Engineer: The target is a glycosyl transferase from Rhodobacterales.

Target sequence: MPAAISVIIPVGNAARSLPGCCAALMEGLEEGLLRELLVADMGSEDDSLRIADAMGGEAVRGPQALGDAVAQAKGQWLLLLRPETRLARGWTVPVADHLSAGQRPAHFRIVHDAPGLGVRLSASLTNLRSGLTGRAVPLQGLLAPRRVVEKAGVPGGRDPMAGLFRRVTGVGSLPAEIRVTG

Starting minibinder: MIWRENRESVALYYARLISIYASLLEERLGEVKTKEGAERVVEEYKETMADAYKSFEEAEEKVRKLR

Computed backbone of the complex, before any changes:
């Protein structure tokens, strides 16, 4: 049976962080959740694309790379991630449960690698605000049915991921953490 | 290329991840100027690779249980 999730990572000179982002995906490969990796190149001049290729990802290039990646994705679910984030170990259980429970988009809960009190409070407030607004921010990641993302439409402009995340509503919270590393 | 749940695919992914991280670790260690910075770089590497290794072990264990 084909895996349900296409992972989409927009990159721009992300060679330092992309390997860590991809390392966390290995749990999803092992659990049979991940179908493909699409790397939406926003104009990299570093090793980002070589790393993407080595990890078995497909590069999608151009001024509309994110929208094009969404359009060619084959999974019934999309997992949209910033390359400077890393899903915390154990993330596949709540994701698998969520896929079984319905068709609602959901975000992960932000944590930071070097948490001071102020940084922990800021992450908690971000996660709380998303619960109140029903919208996620890019550092939280987004697990959404492909049709929801397609209906919202990926905007053009400087930060199409942030624009897309503003358009996707009704977003719930997964009991799974995502670490900001860079 | 399409990812599939397959022991060979997970093993290849792990091998490529090791290769990439070895190069990245070398580059980052060459840039740090303090012992504390070097320790931080190494700890991040260890944490990331320990998580990846657990996923590799789980894939191997699933294959053994099927036999």
């Amino acid at each position: 049976m084909p895996a349900a999730i296409s992972v989409i990572i927009p990159v721009g000179n992300a060679a330092r962080s992309l390997p860590g982002c991809c390392a966390a995906l290995m749990e999803g490969l092992e659990e049979g959740l991940l179908r493909e990796l699409l790397v939406a190149d926003m104009g990299s001049e570093d090793d980002s694309l070589r790393i993407a290729d080595a990890m078995g990802g497909e590069a999608v290039r151009g001024p509309q790379a994110l929208g094009d990646a969404v359009a060619q994705a084959k999974g019934q679910w999309l997992l949209l991630l910033r390359p400077e984030t890393r899903l915390a170990r154990g993330w596949t259980v709540p994701v698998a449960d969520h896929l079984s429970a319905g068709q609602r988009p959901a975000h992960f809960r932000i944590v930071h690698d070097a948490p001071g009190l102020g940084v922990r409070l800021s992450a908690s407030l971000t996660n709380l605000r998303s619960g109140l607004t029903g919208r996620a921010v890019p550092l939280q990641g987004l697990l959404a049915p492909r049709r929801v993302v397609e209906k919202a439409g990926v905007p053009g402009g400087r930060d199409p991921m942030a624009g897309l995340f503003r358009r996707v509503t009704g977003v719930g919270s997964l009991p799974a953490e995502i670490r900001v590393t860079g | 290329m399409i990812w599939r749940e397959n022991r060979e695919s997970v093993a290849l992914y792990y091998a490529r991840l090791i290769s990439i991280y070895a190069s990245l670790l070398e580059e980052r260690l060459g840039e740090v100027k303090t012992k504390e910075g070097a320790e931080r770089v190494v700890e991040e590497y260890k944490e990331t690779m320990a998580d990846a290794y657990k996923s590799f072990e789980e894939a191997e264990e699933k294959v053994r249980k099927l036999r």

Analyst: All structures and binding changes here are computational predictions, not measurements.

Engineer: What does V10T+Y14A+L17H do to the binder?

Analyst: The modelled interaction gets much weaker. These helix 1 residues originally rest on target L29, M26, and A23 and M55, respectively, but the mutant has no reliable placement. Losing hydrophobic surface is a likely cause, though no single mutation can be blamed.

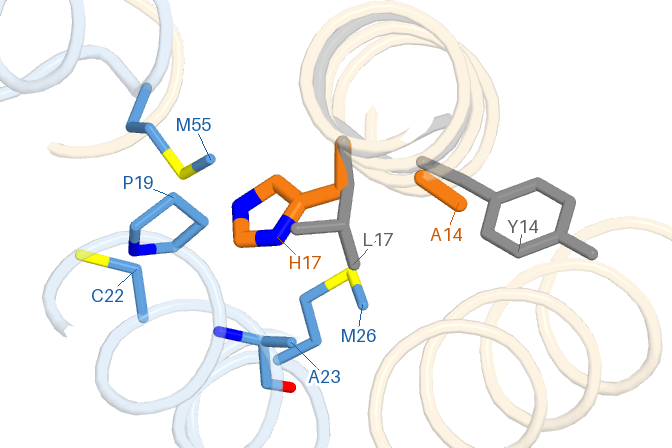
Binder L17H and Y14A near target A23, M26 and M55, with old side chains gray, new ones orange and target residues blue. In every panel, a dashed line is a polar contact in that particular model; a bond that most other predictions lack is treated as absent in the text.

Engineer: And M1R?

Analyst: The calculation favors it, making it the baseline. Methionine at the binder's tip grazes target G56, while arginine grazes G56 and E58. Attraction to that glutamate is plausible, but such faint contacts explain little.

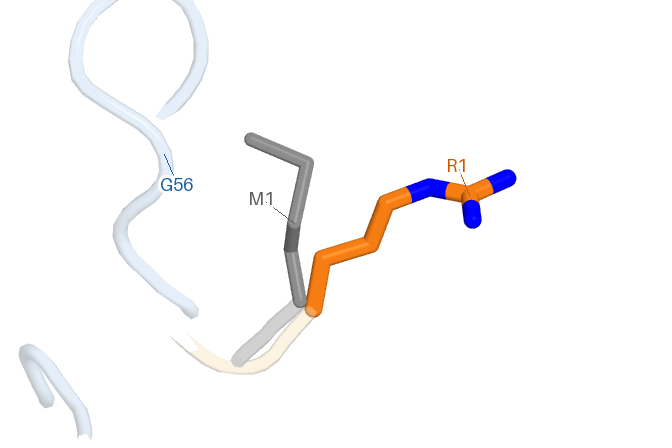
Binder M1R beside target G56.

Engineer: How about E5N+R28E+T48D?

Analyst: The modelled interaction strengthens, and all three carry forward. Binder N5 settles against target L29, which the glutamate only brushed. R28E turns repulsion from target R16 into a salt bridge, and D48 on helix 2 pairs with target R86, where threonine had no stable contact. Better charge matching probably helps, although the contributions are not separated.

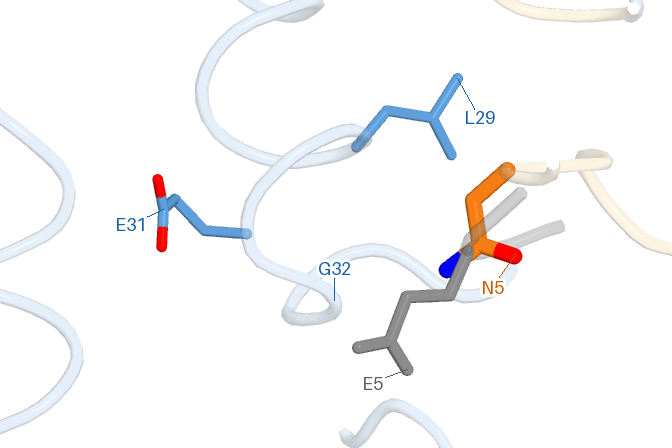
Binder E5N near target L29, E31 and G32.

Engineer: What happens with Y21F?

Analyst: It is favored and joins the baseline. The baseline's tyrosine lies against target P19, while phenylalanine covers both P19 and G20. Dropping the hydroxyl may suit this small nonpolar patch, though tyrosine also reaches G20 in the starting design.

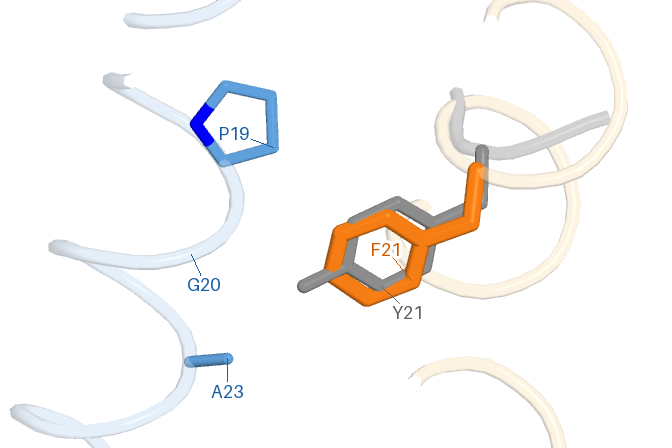
Binder Y21F near target P19, G20 and A23.

Engineer: What about I2L+W3F+E31D?

Analyst: That weakens the modelled interaction, so the baseline stays. Binder W3, on the N-terminal loop, nestles among target L25, L29, L34, E36, L37 and G56, hydrogen bonding to the backbones of R35 and M55. Phenylalanine, smaller and lacking the indole NH, loses both bonds plus L25 and G56. Binder L2 only skims target R35, where isoleucine packed, and D31 keeps the salt bridge to target R16. The tryptophan's loss seems the likeliest cause.

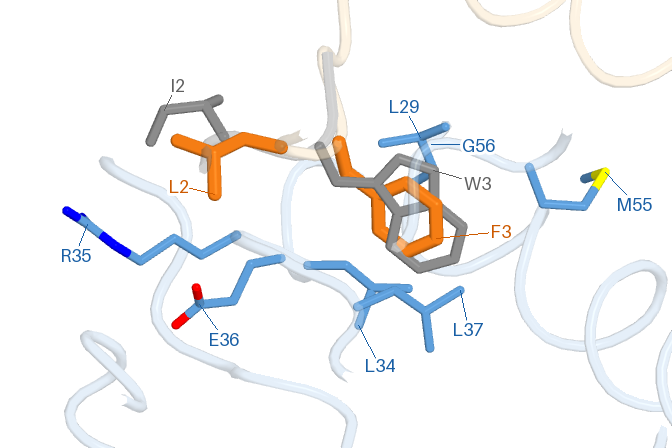
Binder W3F and I2L near target L29, L34, R35 and M55.

Engineer: And W3V+R16Y+E27D?

Analyst: The calculation strongly disfavors it. No dependable complex emerges, so the new contacts are unknown. The mutations replace the binder's pocket-filling tryptophan, its arginine bonded to the backbone of target A54, and a glutamate paired with target R16. Disturbing all three sites may be too much.

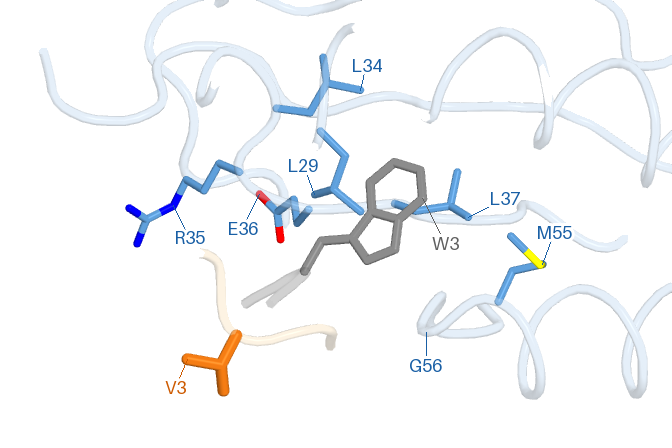
Binder W3V, overlaid on the baseline pose, near target L29, L34 and L37.

Engineer: What does D51E do?

Analyst: The modelled interaction is essentially unchanged, and the baseline keeps aspartate. Its salt bridge to target R89 fades to a glancing contact with glutamate, suggesting that this helix 2 pairing matters little.

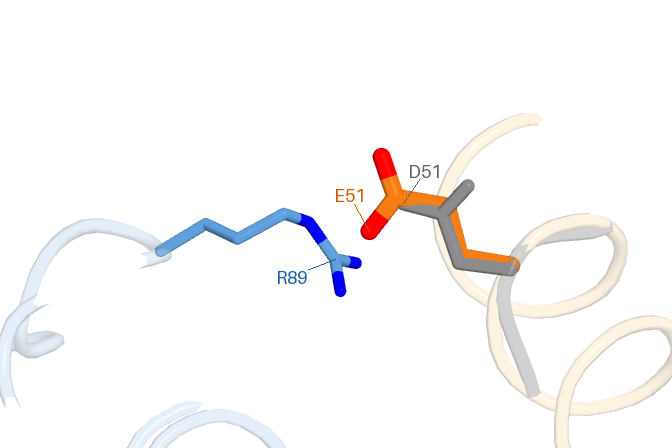
Binder D51E beside target R89.

Engineer: How does V10S+L17Q+L24F fare?

Analyst: It is heavily disfavored. In the baseline, binder V10 touches target M26 and E30, L17 sits among target P19, A23 and M55, and L24 leans on target R16. The mutant cannot be placed with confidence. Polar groups at 10 and 17 probably suit this largely greasy surface poorly, though the bulkier F24 could contribute.

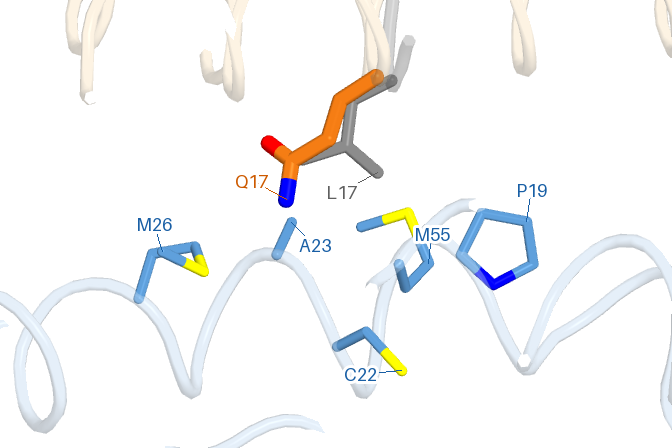
Binder L17Q near target P19, A23 and M55.

Engineer: And Y13R?

Analyst: The modelled interaction becomes far weaker. Binder Y13 spans target M26, L29, M55 and G56. Arginine packs only against M26, although it bonds to the M55 backbone. Elsewhere, binder N5 loses its hydrogen bond to target L29, and L24 leaves target R16. This lone mutation suggests that a flexible, charged chain cannot replace the broad ring here.

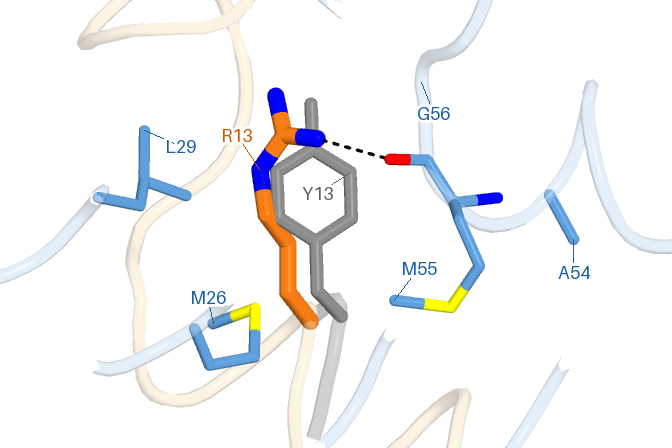
Binder Y13R near target M26, L29, M55 and G56.

Engineer: What comes of W3L+Y13T+E31D?

Analyst: The calculation disfavors it by a wide margin. Leucine finds no lasting contact in the tryptophan's pocket, and threonine keeps target M26 and M55 but loses L29 and G56. Binder D31 still pairs with target R16. Shrinking both aromatics probably costs more than new contacts from binder R4, V10 and L24 recover.

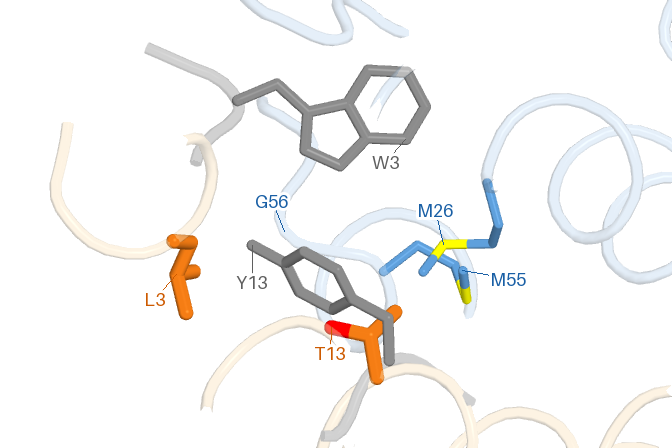
Binder W3L and Y13T near target M26, M55 and G56, with the old binder overlaid on the new pose.

Engineer: What about V10L?

Analyst: The calculation has no real preference, so valine stays. Leucine trades target M26 for L29 and still touches E30, so the position seems to tolerate a somewhat larger hydrophobic residue.

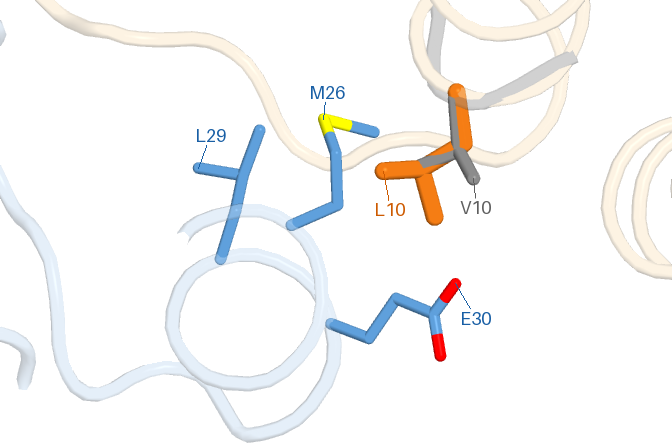
Binder V10L near target M26, L29 and E30.

Engineer: And I2L+R7P+V41L?

Analyst: The modelled interaction gets stronger, and this design becomes the baseline. The contacts don't explain why: position 2 loosens against target R35, and positions 7 and 41 have no consistent target contact before or after. Proline near the start of helix 1 or leucine in helix 2 might steady the binder's fold, but that is conjecture.

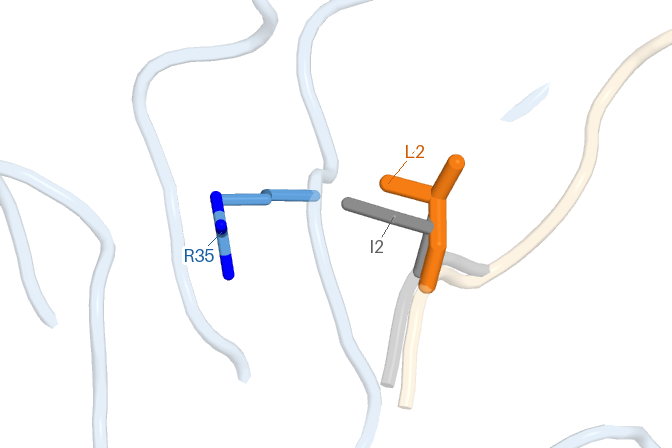
Binder I2L beside target R35.

Engineer: How does N5W+E28W+E31Q do?

Analyst: It makes the modelled interaction much weaker. Binder W5 adds target E30 to the existing L29 contact, and W28 still lies against target R16. However, neutral Q31 gives up its salt bridge to that arginine. Binder E27 loses its own too and ends up near the like-charged target D47. The lost charge pairing plausibly outweighs the added packing.

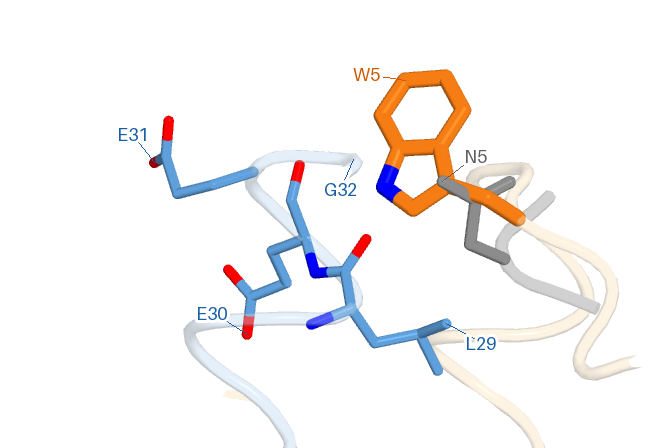
Binder N5W near target L29 and E30.

Engineer: What happens with W3Y+F21L+D51S?

Analyst: This design is strongly disfavored. Tyrosine keeps both of the tryptophan's hydrogen bonds but no longer reaches target L25. Binder L21 loses target G20 and hardly meets P19. Serine gains a hydrogen bond to target R89, where this baseline's aspartate has no steady partner. Thinner packing at 3 and 21 is the likelier problem.

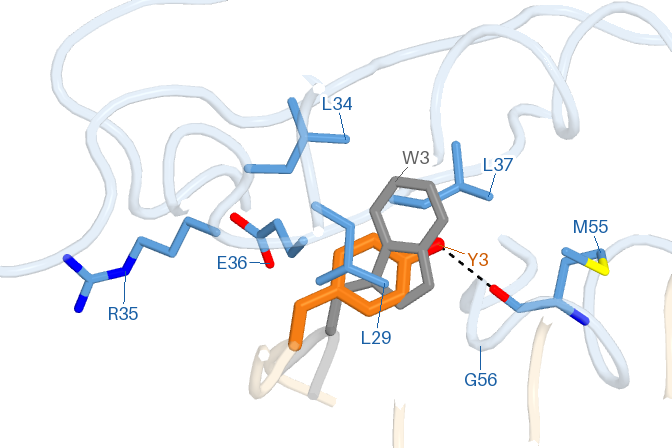
Binder W3Y near target L29, L34, R35 and M55.

Engineer: And R1M+R16L+D48K?

Analyst: The modelled interaction weakens sharply, leaving no trustworthy pose. R1M reverses a favored mutation at the lightly touching tip, and R16L removes the binder side chain bonded to target A54. D48K puts a positive charge where aspartate paired with target R86, so repulsion may add to the losses.

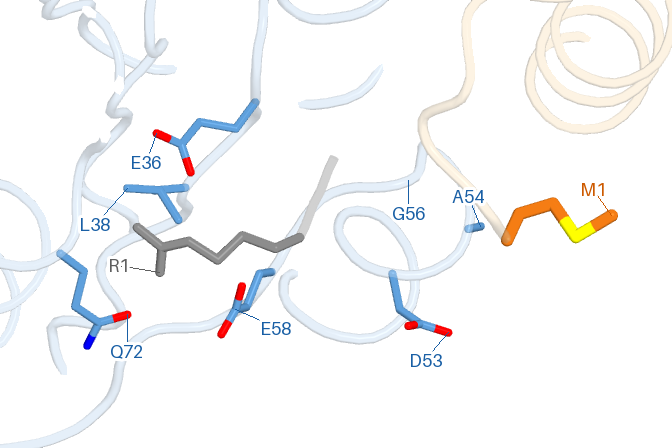
Binder R1M, overlaid on the baseline pose, near target E36, G56 and E58.

Engineer: What does R4V+L17A+F21L give?

Analyst: A far weaker modelled interaction. Position 4 only brushes target L29 either way, but binder A17 loses target A23, and L21 loses target G20. Binder W3 and Y13 also shed contacts, so trimming the middle of helix 1 may unsettle the wider interface.

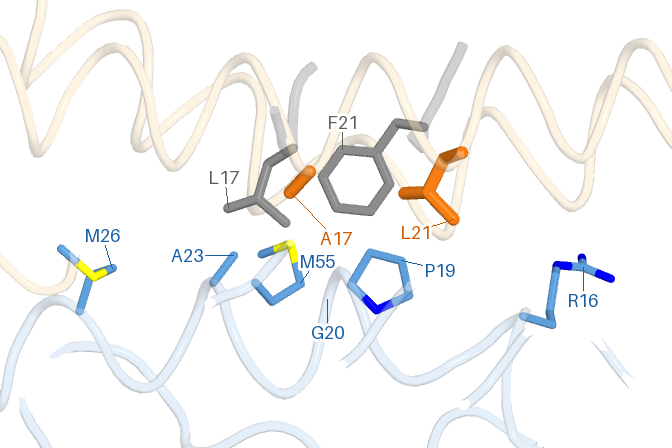
Binder L17A and F21L near target P19, G20, A23 and M55.

Engineer: How about Y14I+R16K+Y45H?

Analyst: The calculation heavily disfavors it. Binder Y14 lies against target M26 and E30 and hydrogen bonds to the latter, whereas isoleucine merely grazes M26. Lysine preserves the contacts with target A54, and position 45 loses only a faint touch on target R16. That points to Y14I without isolating it.

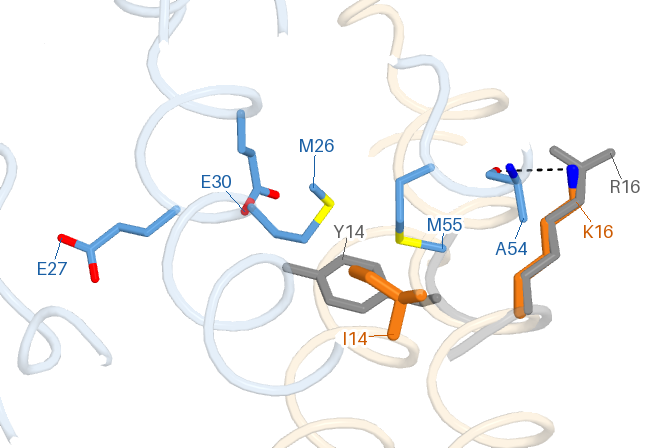
Binder Y14I and R16K near target M26, E30 and A54.

Engineer: Which design comes out best overall?

Analyst: The one carrying M1R+I2L+E5N+R7P+Y21F+R28E+V41L+T48D. Its modelled interaction is far stronger than the starting design's, and its interface is confidently predicted.

Its sequence: RLWRNNPESVALYYARLISIFASLLEEELGEVKTKEGAERLVEEYKEDMADAYKSFEEAEEKVRKLR

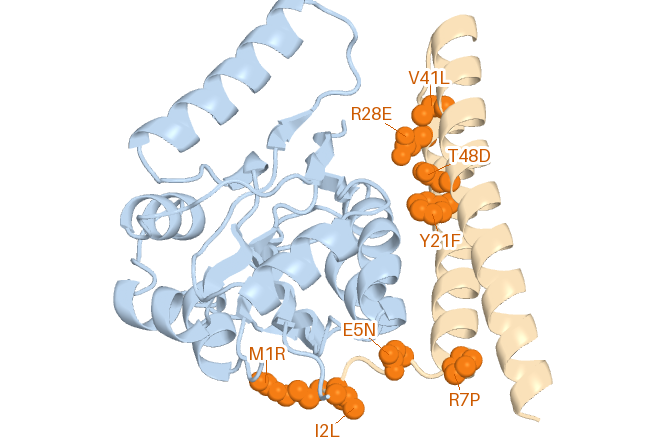
The whole final complex, with the target pale blue, the binder pale orange and side chains that differ from the start as orange spheres.

Engineer: So what does this target want from a binder?

Analyst: The predictions favor a hydrophobic, aromatic face with acidic residues at its edge. On the binder's loop, that means tryptophan at 3, reaching target L25, L29 and L34. Along helix 1, they favor tyrosines at 13 and 14 around target M26, leucine at 17 against target A23 and M55, and phenylalanine at 21 over target P19 and G20. Position 10 accepts valine or leucine.

Around that face, the favored design has glutamates at 27, 28 and 31 near target R16, aspartate at 48 for target R86, and arginine at 1. Binder N5 and R16 supply hydrogen bonds to the target's backbone.

The calculation disfavors designs that shrink the central side chains, make them polar or charged, or remove the acids facing target R16 and R86. Single mutations support the preferences at 1, 13 and 21 and the tolerance at 10, while the rest is inferred from contacts and combined mutations.